A nanobody against a glutaredoxin domain-containing protein

The surface this nanobody covers on its target, a glutaredoxin domain-containing protein, centres on the Cys-Pro-His-Cys motif, where a loop runs into the start of a helix. Beside the motif lies a largely hydrophobic patch built from neighbouring loops and a second helix, with acidic residues around its edge. All structures and changes in binding described here are computed predictions, and none has been measured.

Target sequence: MNKTPIVFSMEGCPHCDNLKKQLKERKIDFIEKDVDKKENEVLYESFSKKVDSTYLPAVLIGKKAFIAEKSYKTIDQAVDIIESYLQELSHRENR

Starting nanobody: EVQLVESGGGVVQPGGSLRLSCVASRILTDNDYMAWYRQTPGNQRDWLATIINPSKTKYADSVKGRFTVSRDNAKNTVYLQMNSLRPEDTALYYCRDTGTPYWGQGTLVTVSS

A model of the two together, with the target as the first chain:
């Protein structure tokens, strides 16, 4: 079961930097996937086609995606809804 | 497919100046961040500068004080003003918006005496 957020990011992306900073401030662990690295190319292409968006940052938690302009408008909002979703998953897990 | 077109590259002597342009195929807004990168043969692309709006910019240490990024939203264009150019600034230069990890063809800058 993979509830750890995957954060798709790239170098030179201030929104990406802000998201990662705020997740760290809330002590939310995540796995960063730099879309410019070859090892992440196939995963990101598949993800971006499935969600019909190339906007960064993008966050994947299990099967749920959090995408700019589809899920949130600001990084503050994104972090809030991600935290809320993780809390919801924690209540369901009871493990 | 959205493309960004880089231009303004050329050959310049050390200490010279050059201004690069990046034209977007869509209207840019204050929520569109634009960034410049460069790549030398055999190396990864290096981030240089990011601009969010006319007054909010960030620079890599290697170019701070020498390069200035600016934008003209009416022309959907971002500029990179390069001053005090050095031979190590010789590279293929790219721009990219934060909405996509898409690379254009780039524009070549050669700093040579």
């Amino acid at each position: 079961m993979n509830k750890t957020p995957i954060v798709f990011s790239m170098e030179g992306c201030p929104h990406c930097d802000n998201l990662k900073k705020q997740l760290k401030e809330r002590k939310i662990d995540f796995i960063e996937k730099d879309v410019d690295k070859k090892e992440n190319e196939v995963l990101y292409e598949s993800f971006s086609k499935k969600v019909d968006s190339t906007y960064l940052p993008a966050v994947l938690i299990g099967k749920k995606a959090f995408i700019a302009e589809k899920s949130y408008k600001t990084i503050d909002q994104a972090v809030d809804i991600i935290e809320s979703y993780l809390q919801e998953l924690s209540h369901r897990e009871n493990r | 497919e959205v493309q960004l077109v880089e231009s303004g590259g050329g050959v310049v002597q050390p200490g010279g100046s050059l201004r690069l342009s990046c034209v977007a195929s869509r209207i840019l807004t204050d929520n569109d961040y634009m960034a410049w990168y460069r790549q030398t043969p055999g190396n990864q692309r290096d981030w240089l500068a990011t601009i969010i709006n006319p007054s909010k910019t960030k620079y890599a240490d290697s170019v701070k004080g020498r390069f200035t990024v600016s934008r003209d939203n009416a022309k959907n264009t971002v500029y990179l003003q390069m001053n005090s150019l050095r031979p190590e600034d010789t590279a293929l230069y790219y721009c990219r918006d934060t909405g996509t990890p898409y690379w254009g063809q780039g524009t070549l800058v050669t700093v040579s005496s």

Residues are numbered sequentially along each chain, with no antibody scheme applied. In the starting model, the nanobody's Y33 in CDR1 rests against the target's P14 and H15 and hydrogen-bonds to H15. T50 and I52 in CDR2 also touch P14, and T50 hydrogen-bonds to the backbone of G12. From the framework, W47 covers the target's E11 and G12, while Y37 hydrogen-bonds to the E11 backbone. In CDR3, R96 and T98 lie against the target's M10, R96 forms a salt bridge with D36, and P101 meets Y44.

Every mutation is in the nanobody. Each mutant is made from, and compared with, the current lead, which at first is the starting design.

1. The first mutant combines T50I and P101L. T50 bonds to the backbone of the target's G12 and touches P14, while P101 sits against Y44. Predicted affinity is lower, and the pair is dropped. The mutant has no reliable modelled pose, so its contacts cannot be read. Isoleucine lacks the threonine hydroxyl, which could cost the bond to G12, but leucine at 101 may be just as responsible.

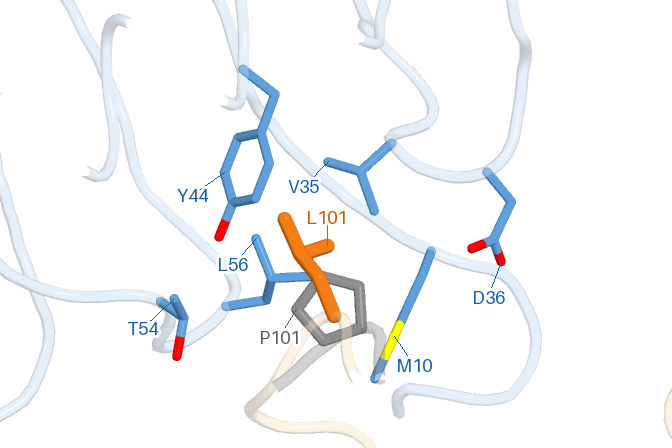
P101L, laid onto the earlier design's pose near the target's M10, Y44, T54 and L56, with the old side chain in gray, the new one in orange and target residues in blue. These views use one predicted model apiece and draw its polar contacts as dashes; the text follows the consensus of the predictions, so the two can differ.

2. R96N replaces the CDR3 arginine that lies along the target's M10 and pairs with D36. The mutation is predicted to weaken binding, and the model no longer settles on a clear placement. Asparagine is short and neutral, so it probably provides neither the aliphatic surface for M10 nor a charged partner for D36.

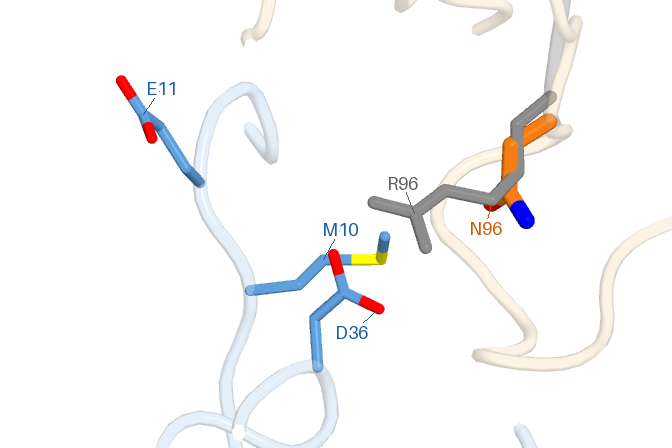
R96N beside the target's M10, E11 and D36.

3. G99D adds a side chain to a CDR3 position that only grazes the target's T54 and Y55. Predicted affinity is essentially unchanged, so the glycine stays. The backbone of D99 now hydrogen-bonds to that of the target's L56; elsewhere, T98 reaches the target's P14 and Y102 bonds to T54. The position evidently has room for a side chain, though the contacts do not explain why these additions bring no net gain.

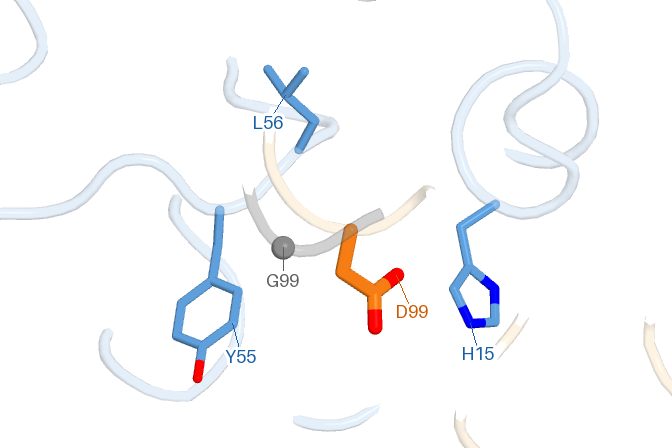
G99D with the target's H15, Y55 and L56.

4. R96D reverses the charge on the residue that touches M10 and forms the salt bridge to the target's D36. Predicted affinity falls and the arginine is kept. No dependable pose emerges, but the chemistry suggests a reason: a short carboxylate would face another carboxylate while giving up much of the contact with M10.

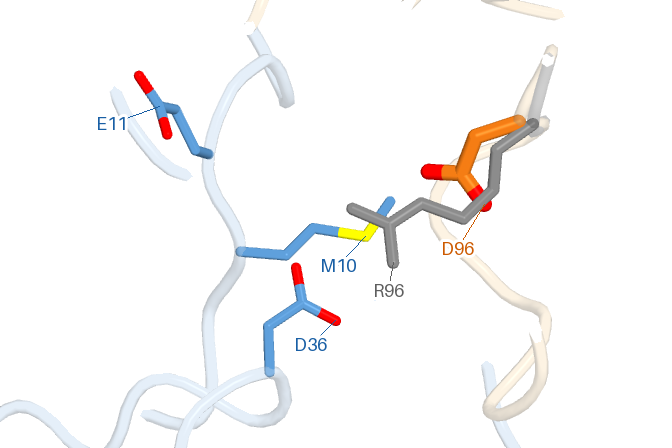
R96D, laid onto the earlier design's pose, near the target's M10, E11 and D36.

5. G99R puts a long, basic side chain in place of the glycine that brushes T54 and Y55 on the target. This is predicted to strengthen binding, and the mutant becomes the current lead. R99 makes a main-chain hydrogen bond with L56, and T98 gains contact with P14. Aspartate did both without benefit, so the difference probably lies in the side chain. A positive charge may suit the neighbourhood of the target's E69, although no steady salt bridge shows at this stage.

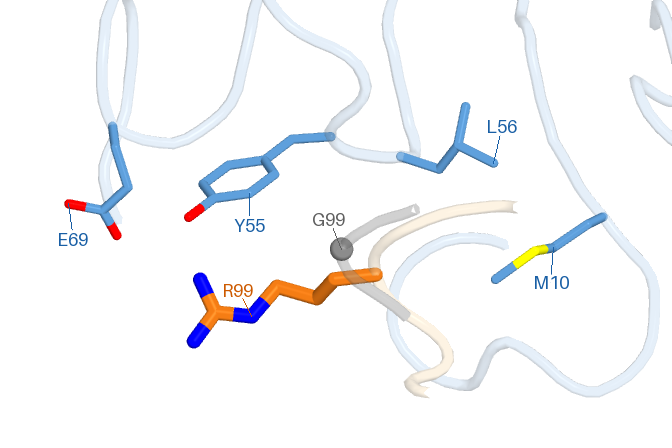
G99R among the target's M10, Y55, L56 and E69.

6. T98M lengthens a CDR3 residue that, in the current lead, nestles against the target's C13 and P14. Predicted affinity is much lower, and the complex cannot be modelled with confidence. Threonine is compact and branches close to the backbone. The likely problem is that the space beside the cysteine motif cannot take a longer chain, even a flexible, hydrophobic one.

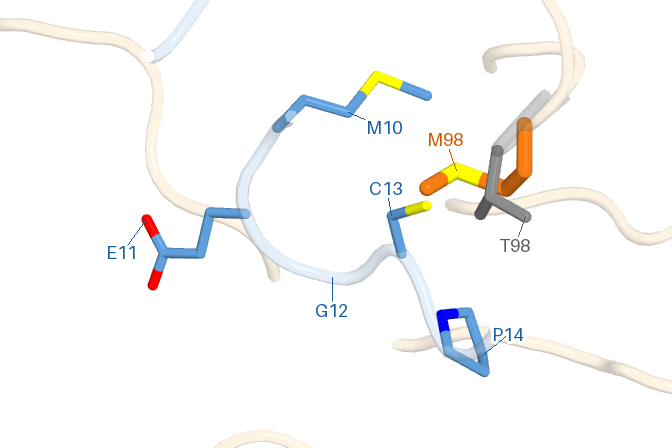
T98M next to the target's M10, G12, C13 and P14.

7. P101F and Y102H change adjacent CDR3 positions. In the current lead, P101 touches the target's V35, Y44 and L56, and Y102 leans on T54. Together the mutations are predicted to weaken binding, and neither is kept. F101 spreads over M10, V35, D36 and Y44 and forms a backbone bond with T54, and the nanobody's Y37 and W103 pick up M10. However, H102 has no lasting contact, the R96 salt bridge to D36 breaks, and T98 leaves C13. The large ring may win its contacts by displacing more valuable ones, but its effect cannot be separated from that of the histidine.

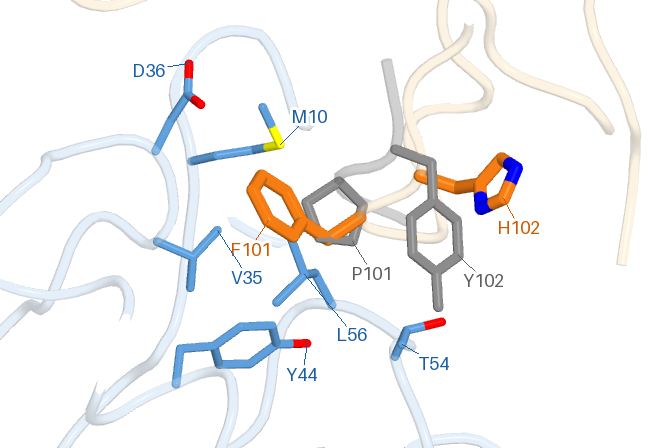
P101F and Y102H with the target's M10, V35, D36, Y44, T54 and L56.

8. R96K keeps a positive charge at the position that contacts the target's M10 and D36. Predicted affinity drops sharply, with no trustworthy pose to inspect. Charge alone therefore seems insufficient. Arginine reaches slightly farther than lysine, and its flat guanidinium can donate paired hydrogen bonds to a carboxylate, which may be what allows it to hold D36 while lying along M10.

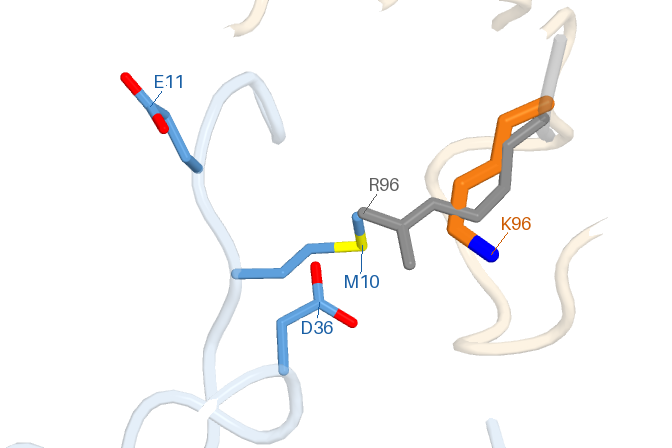
R96K alongside the target's M10, E11 and D36.

9. P101V exchanges the proline touching the target's V35, Y44 and L56 for a branched residue of similar size. The change is predicted to leave binding about where it was, and the current lead stands. V101 contacts Y44, T54 and L56, while the nanobody's T100 gives up Y55 and hydrogen-bonds to T54, including its backbone. This looks like an even trade, suggesting that a compact hydrophobic side chain can do the job of the proline ring.

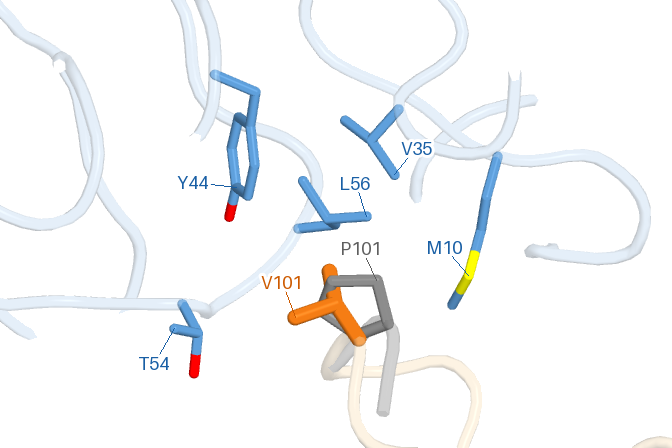
P101V with the target's M10, V35, Y44, T54 and L56.

10. T98Y introduces an aromatic ring where threonine fits against the target's C13 and P14. The mutant has lower predicted affinity and is set aside. Y98 touches H15 instead of the threonine's partners. As with methionine, the side chain is probably too large for the original space, and the contact it finds farther along the motif does not appear to compensate.

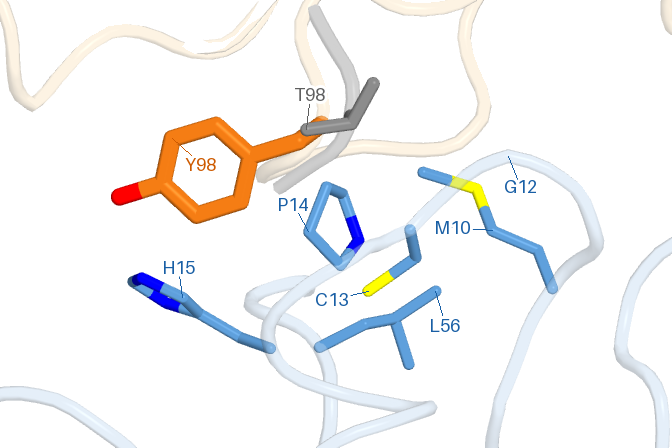
T98Y near the target's C13, P14, H15 and L56.

11. R96E is paired with Y102W. The arginine contacts the target's M10 and D36, and the tyrosine lies on T54. This combination is predicted to weaken binding severely, and it yields no convincing pose. Glutamate facing D36 is a plausible cause, in keeping with the other replacements of R96. The mutant therefore says little about whether tryptophan would be tolerated at 102.

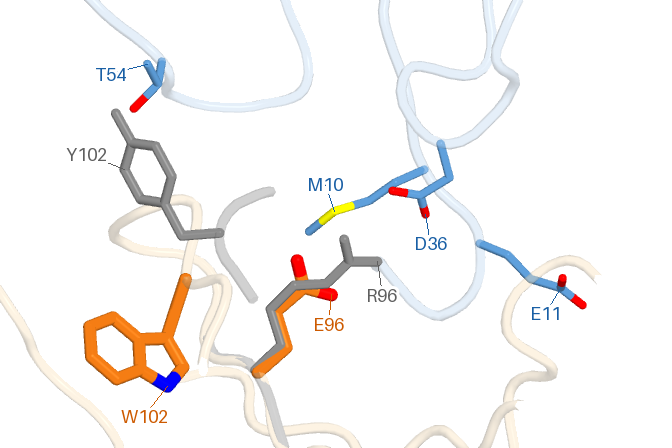
R96E and Y102W, laid onto the earlier design's pose, with the target's M10, E11, D36 and T54.

12. R99P replaces the arginine whose main chain bonds to the target's L56. Predicted affinity goes down, so R99 stays. The backbone bond survives, presumably through the carbonyl, since proline has no amide hydrogen. Aspartate, arginine and proline thus all make this bond with different outcomes, and it cannot explain their order. Loss of the long cationic side chain is a likelier cause, perhaps along with the constraint proline places on the loop.

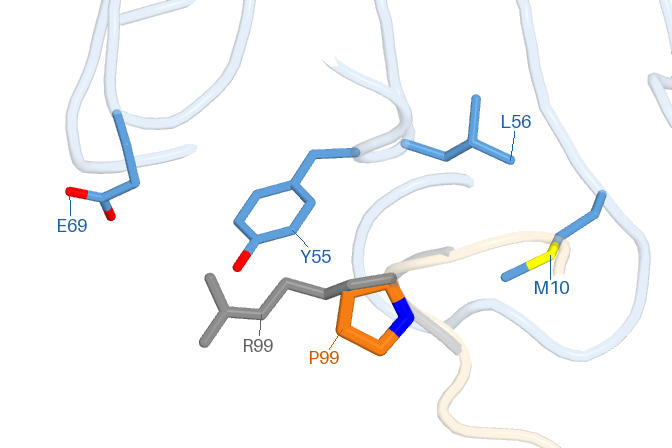
R99P beside the target's Y55, L56 and E69.

13. R96Y puts a neutral aromatic residue in place of the arginine spanning the target's M10 and D36. The result is far lower predicted affinity and a placement too uncertain to interpret. Tyrosine could in principle cover a methionine and donate a hydrogen bond, but it is rigid and cannot form a salt bridge. The site appears to need arginine's particular combination of reach, shape and charge.

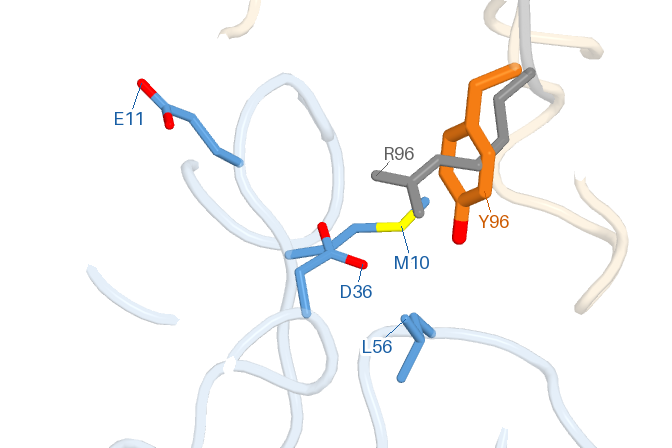
R96Y, laid onto the earlier design's pose, near the target's M10, E11, D36 and L56.

14. Y33I and T98R alter CDR1 and CDR3 together. In the current lead, Y33 rests on the target's P14 and H15, and T98 on C13 and P14. A large weakening of binding is predicted, and the model finds no well-defined pose. A long arginine at 98 would fit the pattern set by methionine and tyrosine there, but isoleucine at 33 is not tested alone and may contribute.

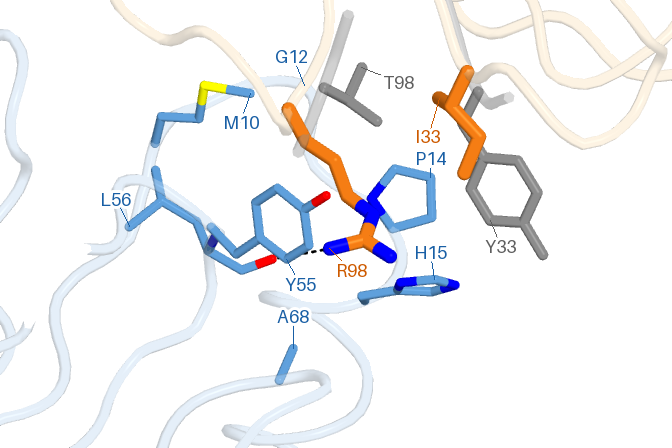
Y33I and T98R around the target's G12, P14, H15, Y55 and L56.

15. Y33P swaps the aromatic ring lying on the target's P14 and H15 for a small, rigid one. Predicted affinity is higher, and this mutant takes over as the current lead, carrying R99 with it. P33 keeps both partners, while T98 loses touch with P14 and P101 with V35. The contacts alone do not account for the gain. Proline may steady CDR1 in a useful conformation, or simply fit the start of the target helix with less bulk.

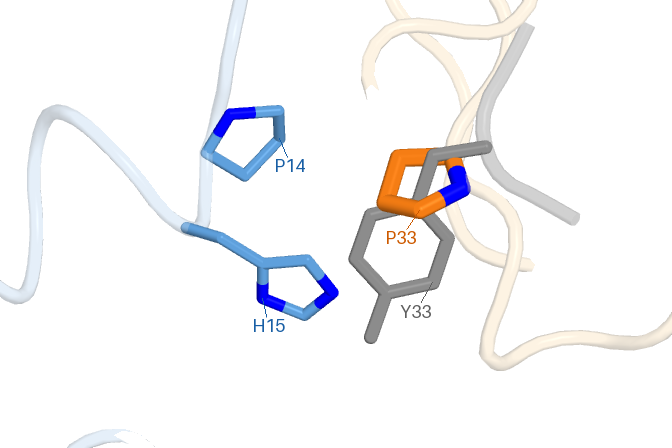
Y33P against the target's P14 and H15.

16. P101E brings a carboxylate to a position that now sits against the target's Y44, T54 and L56. Predicted affinity is much lower, and the mutant gives no credible pose. Burying a charge on this mostly nonpolar patch would carry a high desolvation cost, and the nearby D36 may add repulsion. The contrast with valine suggests that the trouble is the glutamate more than the loss of proline.

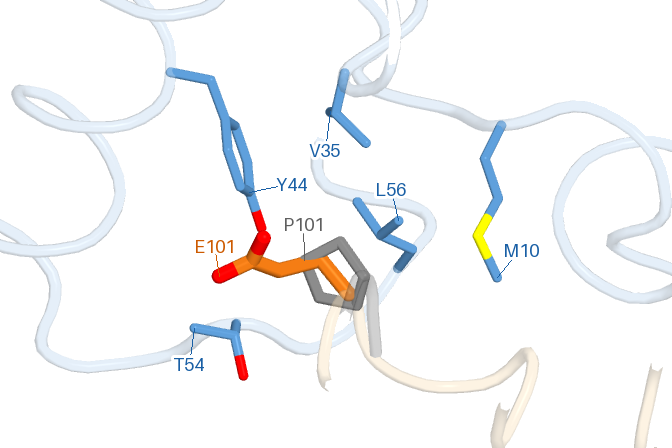
P101E with the target's M10, V35, Y44, T54 and L56.

17. M34I and P101I are made together. M34, in CDR1, has no persistent contact with the target, while P101 touches Y44, T54 and L56. The pair is predicted to strengthen binding, and both mutations enter the current lead. I34 likewise stays off the target, and I101 keeps the proline's partners. Around it, T98 gains M10, R99 takes over contact with Y55 from T100, and T100 bonds to the T54 backbone. Isoleucine may fill the patch more fully than proline or valine, but I34 could act through the nanobody's own packing, so neither mutation can be credited alone.

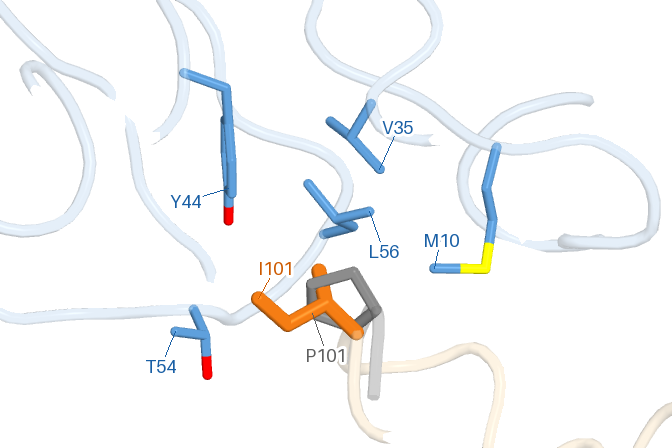
P101I among the target's M10, V35, Y44, T54 and L56.

The best design overall carries Y33P, M34I, G99R and P101I. Its predicted affinity is much higher than that of the starting nanobody, and its interface is modelled with confidence. That model also shows salt bridges from the nanobody's R99 to the target's E69 and from K58 to D17.

Final nanobody: EVQLVESGGGVVQPGGSLRLSCVASRILTDNDPIAWYRQTPGNQRDWLATIINPSKTKYADSVKGRFTVSRDNAKNTVYLQMNSLRPEDTALYYCRDTRTIYWGQGTLVTVSS

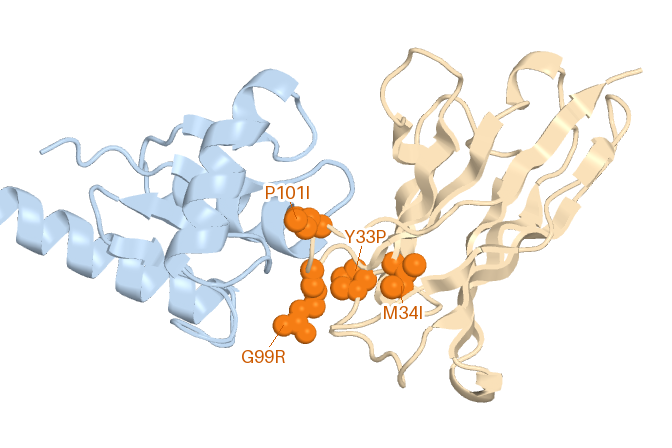
The whole final complex, with the target in pale blue, the nanobody in pale orange and the side chains that differ from the start as orange spheres.

For this target, the predictions favor a binder whose CDR3 lies between the cysteine motif and the hydrophobic patch. They point most firmly to arginine at binder position 96, against the target's M10 and D36, where even lysine is predicted to weaken binding greatly. Position 98 is best left as a compact threonine beside M10 and C13. Arginine is preferred at 99, where it can lie along Y55 and reach E69 while its backbone pairs with L56. Position 101 suits a modest hydrophobic side chain against Y44, T54 and L56, with isoleucine, alongside I34, in the best design. Over the target's P14 and H15, proline at 33 is favored above tyrosine.

The binder's Y37, W47, T50 and I52 hold the target's stretch from E11 to P14, K58 pairs with D17, and T100 and Y102 meet T54. None of these is mutated on its own, so their individual importance is untested. The predictions argue against replacing R96, adding bulk at 98, putting proline at 99 or placing an acid at 101, and against extra contacts that come at the expense of the salt bridge to D36.